Designing a nanobody against a HicB-like antitoxin

The target is a HicB-like antitoxin domain-containing protein from Secundilactobacillus: MAQRLVYPAIFDPTVMINRVQITVPDVPGVKVMGTTNEQAAQKAAEAVGKELVKSNDELPVPSTPGELKTKPGQTVSFIVLDLDEYRK

The starting nanobody, numbered sequentially rather than by an antibody scheme: QVQLVESGGGSVQAGGSLRLSCAASGRTSSINVMAWFRQAPGKERENVAVITSIGDITYYAESVKGRFTISRDNAKNTVYLQMNSLKPEDTAVYYCAAGARGYAPLDDPSFYDYWGQGTQVTVSS

This is the structural model for those sequences.
């Protein structure tokens, strides 16, 4: 059974040249870096999935994008993952 | 391969209301987000509102907050845009868009994989 989740995330291309940092405020501890938005998003989905399967606790409630505070140059996106892919 | 068909556009006086619909068909189970964009003559296409297929999480452009509401009917694979308190500045072609990627930047049209044909909304003063 696929368990698809969506969380808003902050994409920051300003931290390092030719890199994109992603943080996921609703899942503390998730901070990843990629060379493209797509690669960074894949790493973020993996980090979220690995974090959420550790405790079997109730999943964090996703924030609305407007609740996220961003700095100039940062953008908000949604990260989509299938949680079952991380349960092995 | 997803097909999107918009409807509900038309002409209305300032202060009026319109409701746009976007029906999705095809492999709709792959859709993660749906959005409305609009393009006024001589301007770039801009995001109006976004809704996720999971959790119905919404986002609105500042220019439409409090006036527009995006919603969806899961059973019919249809997304709606209720537009109230319309202003002449809202005149544009409105496009439905859908994203199937593992992420969807809210306001960047290049990351939406599927697009409808557009429906004209004209608001006269």
């Amino acid at each position: 059974m696929a368990q698809r989740l969506v969380y808003p995330a902050i994409f920051d291309p300003t931290v390092m040249i030719n890199r994109v940092q992603i943080t996921v405020p609703d899942v503390p501890g998730v901070k990843v870096m990629g060379t493209t938005n797509e690669q960074a998003a894949q790493k973020a989905a993996e980090a979220v999935g690995k974090e959420l399967v550790k405790s079997n606790d109730e999943l964090p409630v996703p924030s609305t994008p407007g609740e996220l505070k961003t700095k100039p140059g940062q953008t908000v996106s949604f990260i989509v993952l299938d949680l079952d892919e991380y349960r092995k | 391969q997803v097909q999107l068909v918009e409807s509900g556009g038309g002409s209305v006086q300032a202060g009026g209301s319109l409701r746009l619909s976007c029906a999705a068909s095809g492999r709709t189970s792959s859709i993660n987000v749906m959005a409305w964009f609009r393009q006024a003559p001589g301007k770039e296409r801009e995001n109006v509102a976004v809704i996720t297929s999971i959790g119905d999480i919404t986002y609105y452009a500042e220019s439409v907050k409090g006036r527009f509401t995006i919603s969806r009917d899961n059973a019919k694979n249809t997304v709606y845009l209720q537009m109230n308190s319309l202003k002449p500045e809202d005149t544009a072609v409105y496009y439905c868009a859908a994203g199937a990627r593992g992420y969807a930047p809210l306001d960047d049209p290049s990351f939406y994989d599927y697009w409808g044909q557009g429906t004209q909304v004209t608001v006269s003063s």

Every structure and outcome described here is a computer prediction, and none has been confirmed by experiment.

1. What happens with phenylalanine in place of Val33, in the binder's CDR1? Prediction: the variant ranks higher than the starting design. Valine only grazes the target's Phe78, whereas the longer aromatic side chain lies against both Phe78 and Val80, probably covering more of this hydrophobic strand. The binder's Tyr103 also gains contact with the target's Ile79. This variant becomes the current lead.

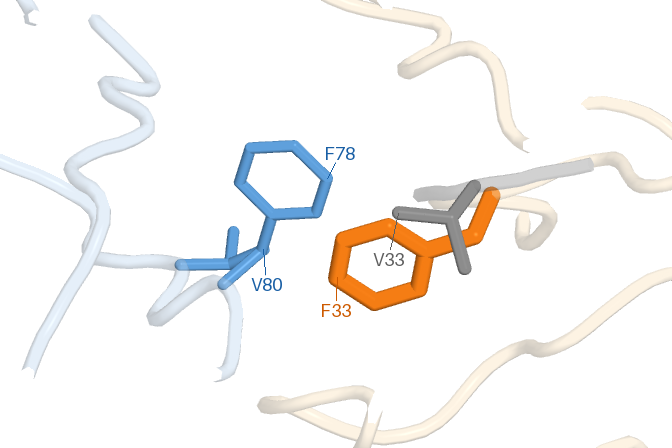
Phenylalanine in place of Val33 near the target's Phe78 and Val80, with the old side chain gray, the new one orange and target residues blue. Dashes in these pictures mark polar contacts in a single prediction; some don't hold up in repeat predictions, and the text doesn't count them.

2. How does the binder fare with leucine in place of Ile57, in CDR2? Prediction: it ranks about level with the current lead, which stays. Isoleucine touches the target's Val6, Pro62, Thr64 and Phe78, and leucine keeps all but Thr64. This largely nonpolar patch seems to accept either of these equally sized side chains.

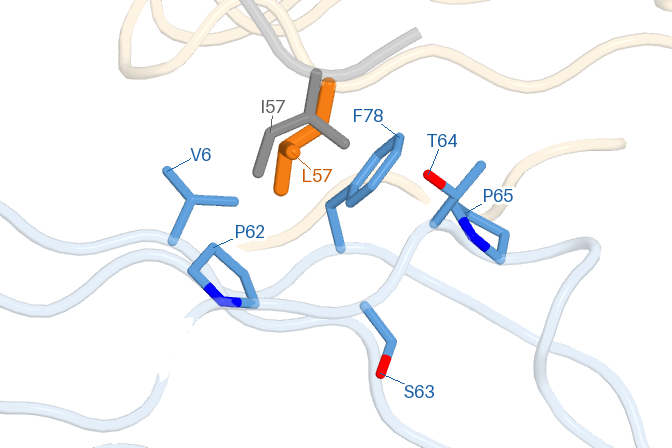
Leucine in place of Ile57, with the target's Val6, Pro62, Thr64 and Phe78.

3. What about leucine in place of Arg101, in CDR3? Prediction: the change is expected to reduce affinity and is dropped. Arginine has no steady contact with the target in the current lead, yet with leucine the binder cannot be placed reliably. The contacts do not explain this, though attraction between arginine and the target's nearby, negatively charged Glu38 may matter.

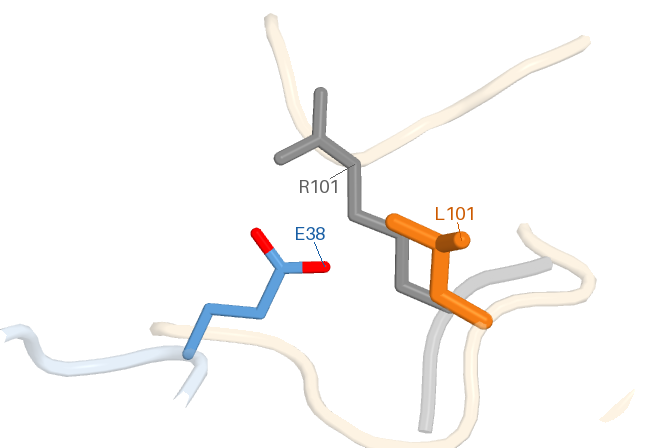
Leucine in place of Arg101, near the target's Glu38.

4. Suppose the binder has valine in place of Phe33 and isoleucine in place of Thr52, in CDR2: what follows? Prediction: the variant ranks far lower and is set aside. In the current lead both residues touch the target's Phe78, and Phe33 also reaches Val80; the variant has no dependable binding pose. Undoing the earlier gain at position 33 probably contributes, but the part played by Ile52 cannot be separated out.

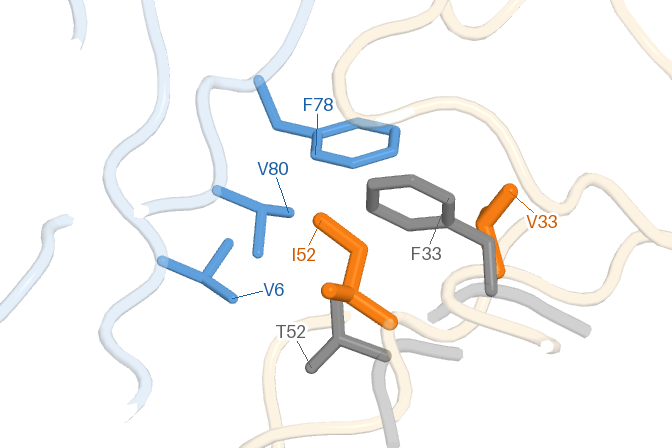
Valine in place of Phe33 and isoleucine in place of Thr52, with the target's Val6, Phe78 and Val80.

5. What is the effect of methionine in place of Gly102, in CDR3? Prediction: affinity is expected to stay about the same, so the lead keeps glycine. Both residues form a backbone hydrogen bond with the backbone of the target's Val80. Methionine adds contact with the target's Ala41 and Gln42, showing that there is room for a side chain, but extra contact need not bring a benefit.

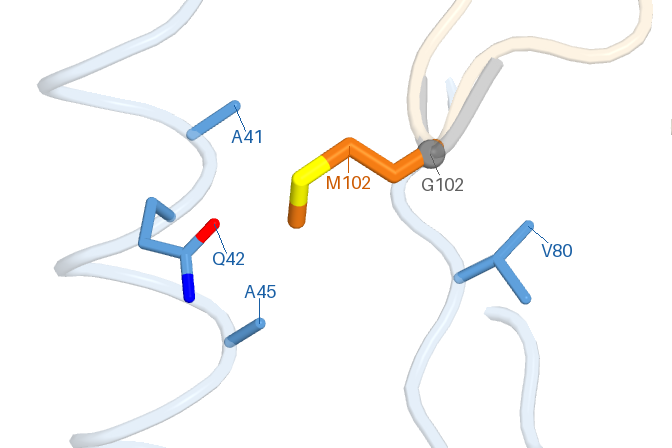
Methionine in place of Gly102, with the target's Ala41, Gln42, Ala45 and Val80.

6. How does glutamate in place of the binder's Ile57 compare? Prediction: it impairs binding, and isoleucine stays. The contacts with the target's Val6, Pro62, Thr64 and Phe78 give way to an uncertain pose. A likely reason is that a charged group must shed water to enter this patch and finds no opposite charge among those residues.

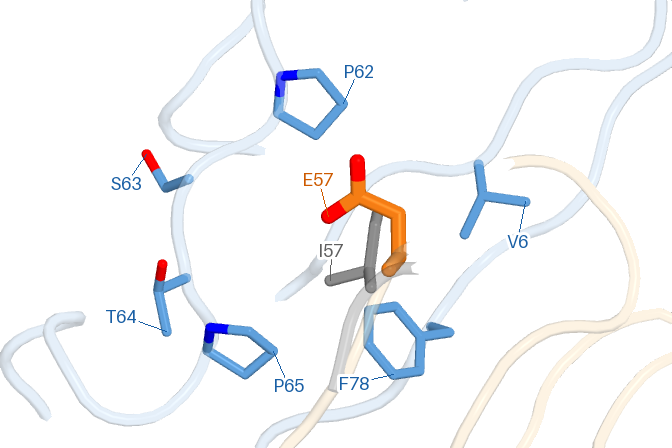
Glutamate in place of Ile57, with the target's Val6, Pro62, Thr64 and Phe78.

7. And phenylalanine in place of Ile57? Prediction: this variant ranks far lower and is discarded. The binder no longer settles into a well-defined position, although phenylalanine is hydrophobic like isoleucine and leucine. Its broad, rigid ring may fit poorly among the target's Val6, Pro62 and Phe78, suggesting that shape matters here as well as polarity.

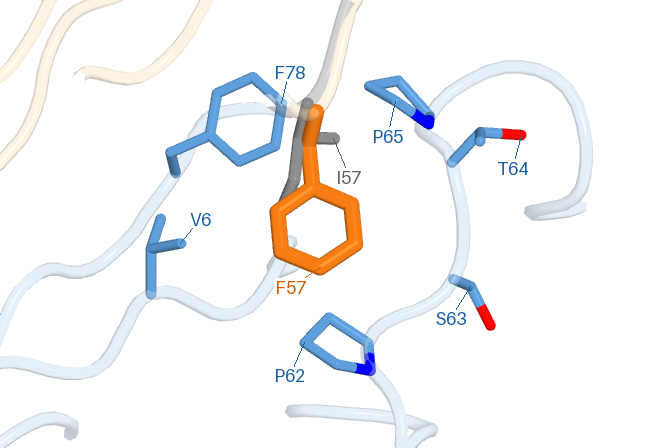
Phenylalanine in place of Ile57, with the target's Val6, Pro62, Thr64 and Phe78.

8. What comes of leucine in place of Ile57 together with valine in place of Leu106, in CDR3? Prediction: the pair improves binding. Leu57 again gives up the target's Thr64. Val106 loses the target's Pro65 but still touches Val76 and Phe78, and forms a backbone hydrogen bond with Val76. The binder's Tyr59 gains contact with Val76 and Phe78, and its Ala104 backbone bonds to the target's Ser77. Since Leu57 alone was neutral, the smaller Val106 probably drives the gain, perhaps by letting its neighbors approach the strand. Both changes enter the current lead.

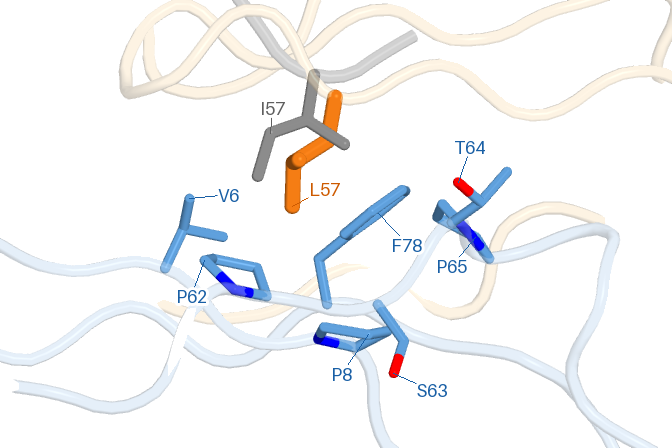
Leucine in place of Ile57, with the target's Val6, Pro8, Pro62 and Phe78.

9. Where does the binder stand with leucine in place of Phe33 and asparagine in place of Tyr103, in CDR3? Prediction: it ranks far lower, and neither change is kept. In the lead, Phe33 covers the target's Phe78 and Val80, while Tyr103 meets Phe11, Asn37, Glu38 and Ala41 and hydrogen-bonds to the Glu38 backbone. The variant has no trustworthy pose. Losing aromatic surface is a plausible cause, but the two losses cannot be told apart.

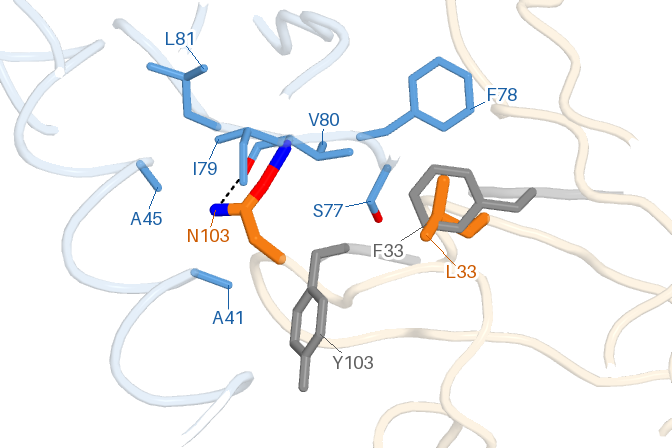
Leucine in place of Phe33 and asparagine in place of Tyr103, with the target's Ala41, Phe78, Ile79 and Val80.

10. What does leucine in place of Asn32, in CDR1, do? Prediction: the ranking is essentially unchanged, and asparagine stays. Asn32 hydrogen-bonds to the target's Arg4 and rests against Val80, while leucine only brushes them. Elsewhere, the binder's Phe111 gains contact with the target's Asn37, and Tyr103 loses its bond to the Glu38 backbone. The bond to Arg4 appears dispensable, or its loss is offset.

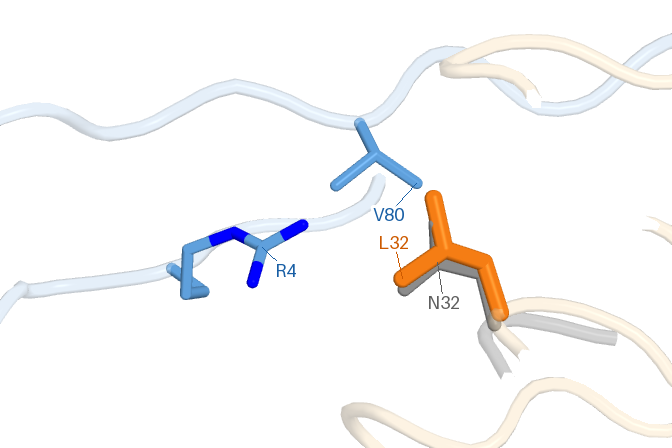
Leucine in place of Asn32, with the target's Arg4 and Val80.

11. What happens with valine in place of Ala104, in CDR3? Prediction: the change is expected to enhance affinity greatly. Valine keeps the backbone hydrogen bond with the target's Phe78 and now also nestles against that residue, while the backbone bond to Ser77 disappears. The binder's Tyr103 shifts away from the target's Asn37 and Glu38 to touch Ile22 and hydrogen-bond to Ser77. Valine favors the extended backbone used in strand pairing, so it may both steady the loop and reseat the tyrosine. This variant is now the current lead.

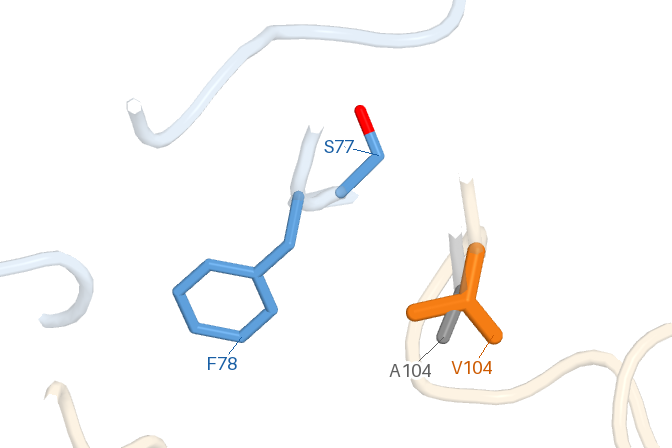
Valine in place of Ala104, with the target's Ser77 and Phe78.

12. How about alanine in place of Val104 along with leucine in place of Pro105, both in CDR3? Prediction: the variant ranks far lower and is not kept. Alanine retains only the backbone bond with the target's Phe78, while leucine touches Phe11, as proline does, and adds Thr75. The binder's Tyr103 returns to the target's Asn37 and Glu38, and Arg101 loses a salt bridge that it makes with Glu38 in the current lead. Losing Val104 could account for the fall, so the effect of Leu105 remains unclear.

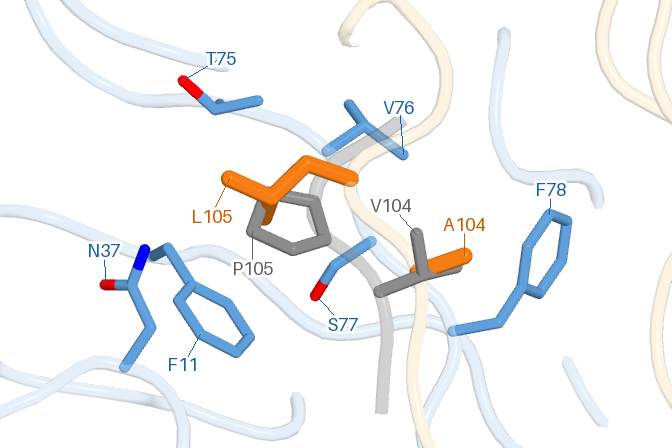
Alanine in place of Val104 and leucine in place of Pro105, with the target's Phe11, Thr75 and Phe78.

13. What results from isoleucine in place of the binder's Tyr103? Prediction: binding is severely impaired, so tyrosine remains. Isoleucine still touches the target's Phe11, Ala41 and Ile79, but loses Ile22, Phe78 and Ser77, including the hydrogen bond. The binder's Tyr59 also parts from the target's Pro65. This pocket seems to need the reach of the ring, and perhaps its hydroxyl, beyond simple hydrophobicity.

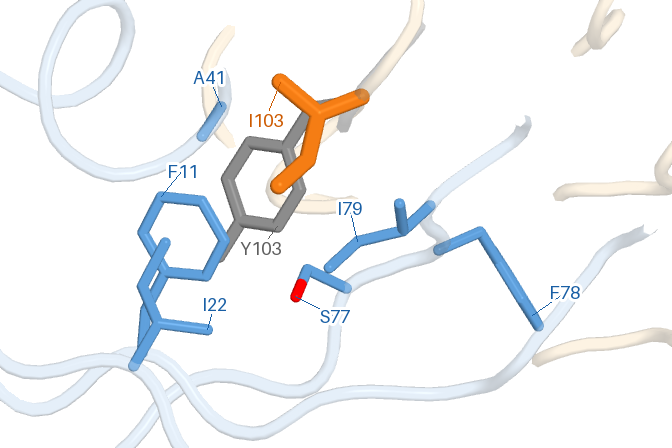
Isoleucine in place of Tyr103, with the target's Phe11, Ile22, Ala41, Ser77 and Ile79.

14. What does serine in place of Asp107, in CDR3, bring? Prediction: affinity is expected to fall, and the change is dropped. Aspartate touches the target's Thr75, whereas serine makes no lasting contact. The binder's Tyr103 slips from the target's Ile22 back toward Asn37 and Glu38, losing its bond to Ser77, and the Arg101 salt bridge breaks. Aspartate may therefore help hold the whole loop in shape.

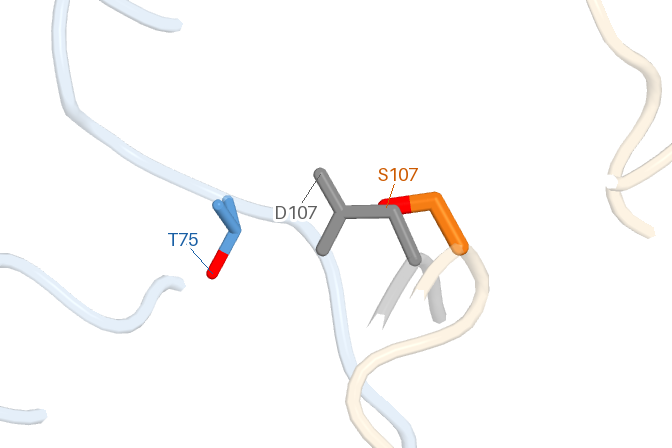
Serine in place of Asp107, near the target's Thr75.

15. How does the binder respond to threonine in place of Val104? Prediction: it ranks far lower, and valine stays. Threonine preserves the contact and backbone bond with the target's Phe78 and regains the backbone bond to Ser77. However, the binder's Tyr103 loses its own bond to Ser77 and its contact with Phe78, and Asp107 leaves the target's Thr75. Threonine is shaped much like valine, so a hydroxyl in this nonpolar spot is the likely problem.

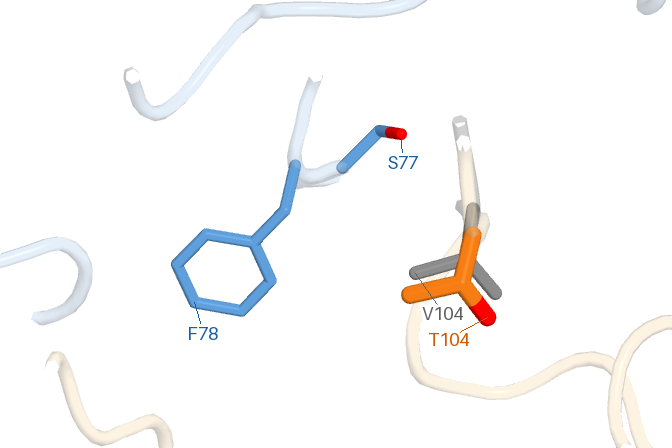
Threonine in place of Val104, with the target's Ser77 and Phe78.

16. What about tyrosine in place of Thr58, in CDR2? Prediction: the variant ranks lower, leaving the lead as it is. Either residue only skims the target's Pro65 and Phe78. The binder's neighboring Tyr59 loses contact with Pro65, and the salt bridge from Arg101 to the target's Glu38 is lost too. The effect seems indirect, and the local contacts offer no clear cause.

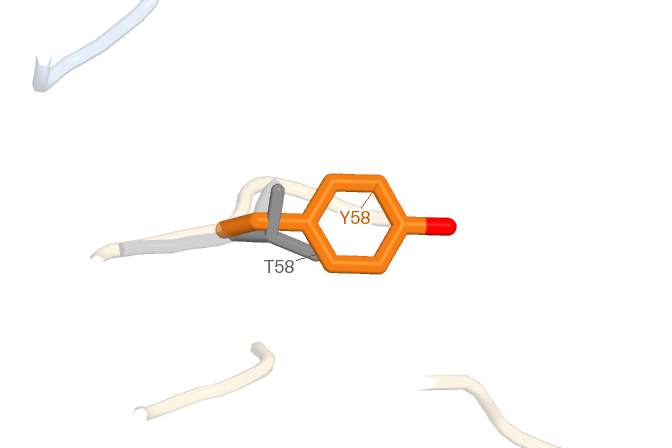
Tyrosine in place of Thr58, with no target residue close enough to be drawn.

17. What follows from isoleucine in place of Val104 and leucine in place of Val106 in the binder? Prediction: together they strongly impair binding, and both valines stay. Ile104 keeps the backbone bond with the target's Phe78 and adds one to Ser77, but its side chain no longer rests on Phe78. Leu106 reaches the target's Pro65 while losing the backbone bond with Val76. The binder's Tyr59 leaves Val76, and Tyr103 loses Ile22 and its Ser77 bond. The extra bulk may crowd the loop, though neither change is tested alone here.

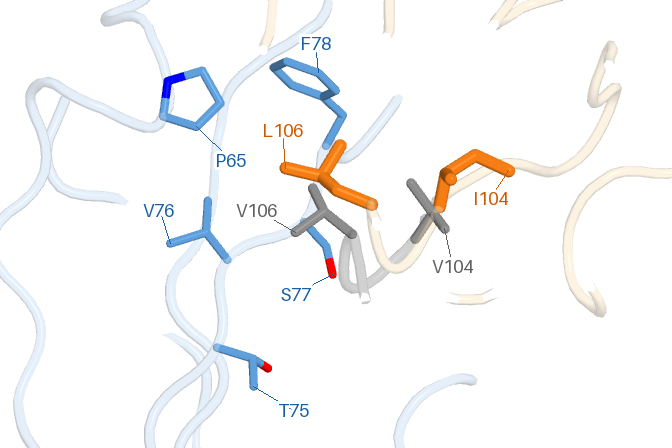
Isoleucine in place of Val104 and leucine in place of Val106, with the target's Pro65, Val76, Ser77 and Phe78.

18. How does the binder do with tryptophan in place of Val106 and threonine in place of Asp107? Prediction: a large drop in affinity is expected, and the pair is discarded. The lead's contacts with the target's Thr75, Val76 and Phe78 give way to an unresolved pose. Tryptophan may be too large to sit beside the strand, and replacing Asp107 was unfavorable before, so either change could contribute.

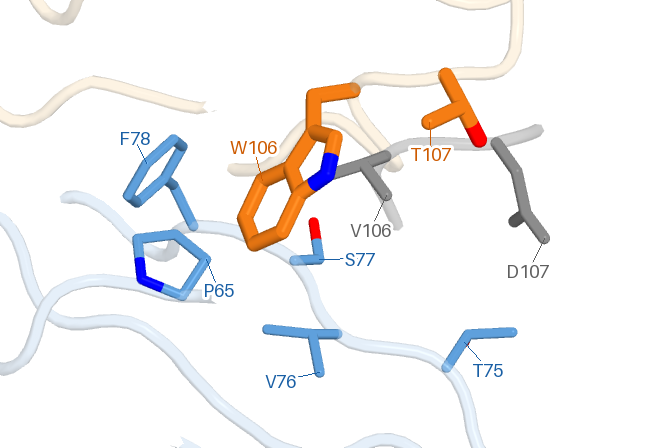
Tryptophan in place of Val106 and threonine in place of Asp107, with the target's Pro65, Thr75, Val76 and Phe78.

The best design overall is variant 11, which carries Phe33, Leu57, Val104 and Val106. It ranks far higher than the starting nanobody, and its interface is predicted with confidence.

Its sequence is: QVQLVESGGGSVQAGGSLRLSCAASGRTSSINFMAWFRQAPGKERENVAVITSIGDLTYYAESVKGRFTISRDNAKNTVYLQMNSLKPEDTAVYYCAAGARGYVPVDDPSFYDYWGQGTQVTVSS

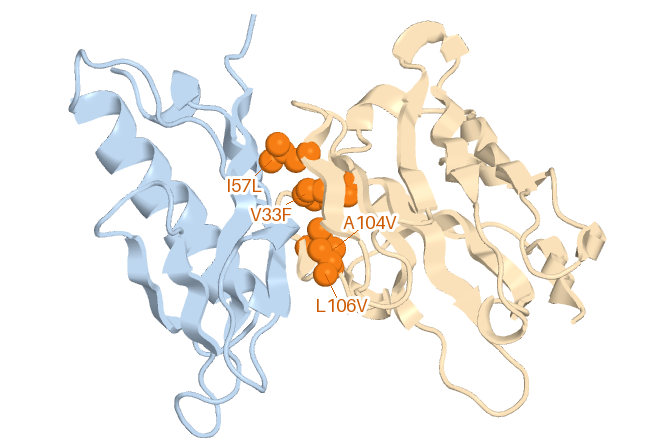
The final complex, with the target pale blue, the binder pale orange and side chains that differ from the start as orange spheres.

The predictions favor a binder that pairs with the target's strand from Thr75 to Val80, with the backbones of binder positions 102, 104 and 106 bonding to Val80, Phe78 and Val76. Compact, nonpolar valine suits 104 and 106. Tyrosine suits 103, where it reaches the target's Phe11, Ile22, Ala41 and Ile79 and hydrogen-bonds to Ser77. Arg101, facing the target's Glu38, and Asp107, beside Thr75, appear worth keeping.

Around the target's Phe78, the predictions favor hydrophobic cover from the binder: phenylalanine at 33 and leucine or isoleucine at 57, supported by Tyr59. Positions 32 and 102 tolerate the substitutions tried. The choices to avoid are glutamate or phenylalanine at 57, tyrosine at 58, alanine or threonine at 104, isoleucine at 103 and, less certainly because they came in paired changes, side chains larger than valine at 104 or 106.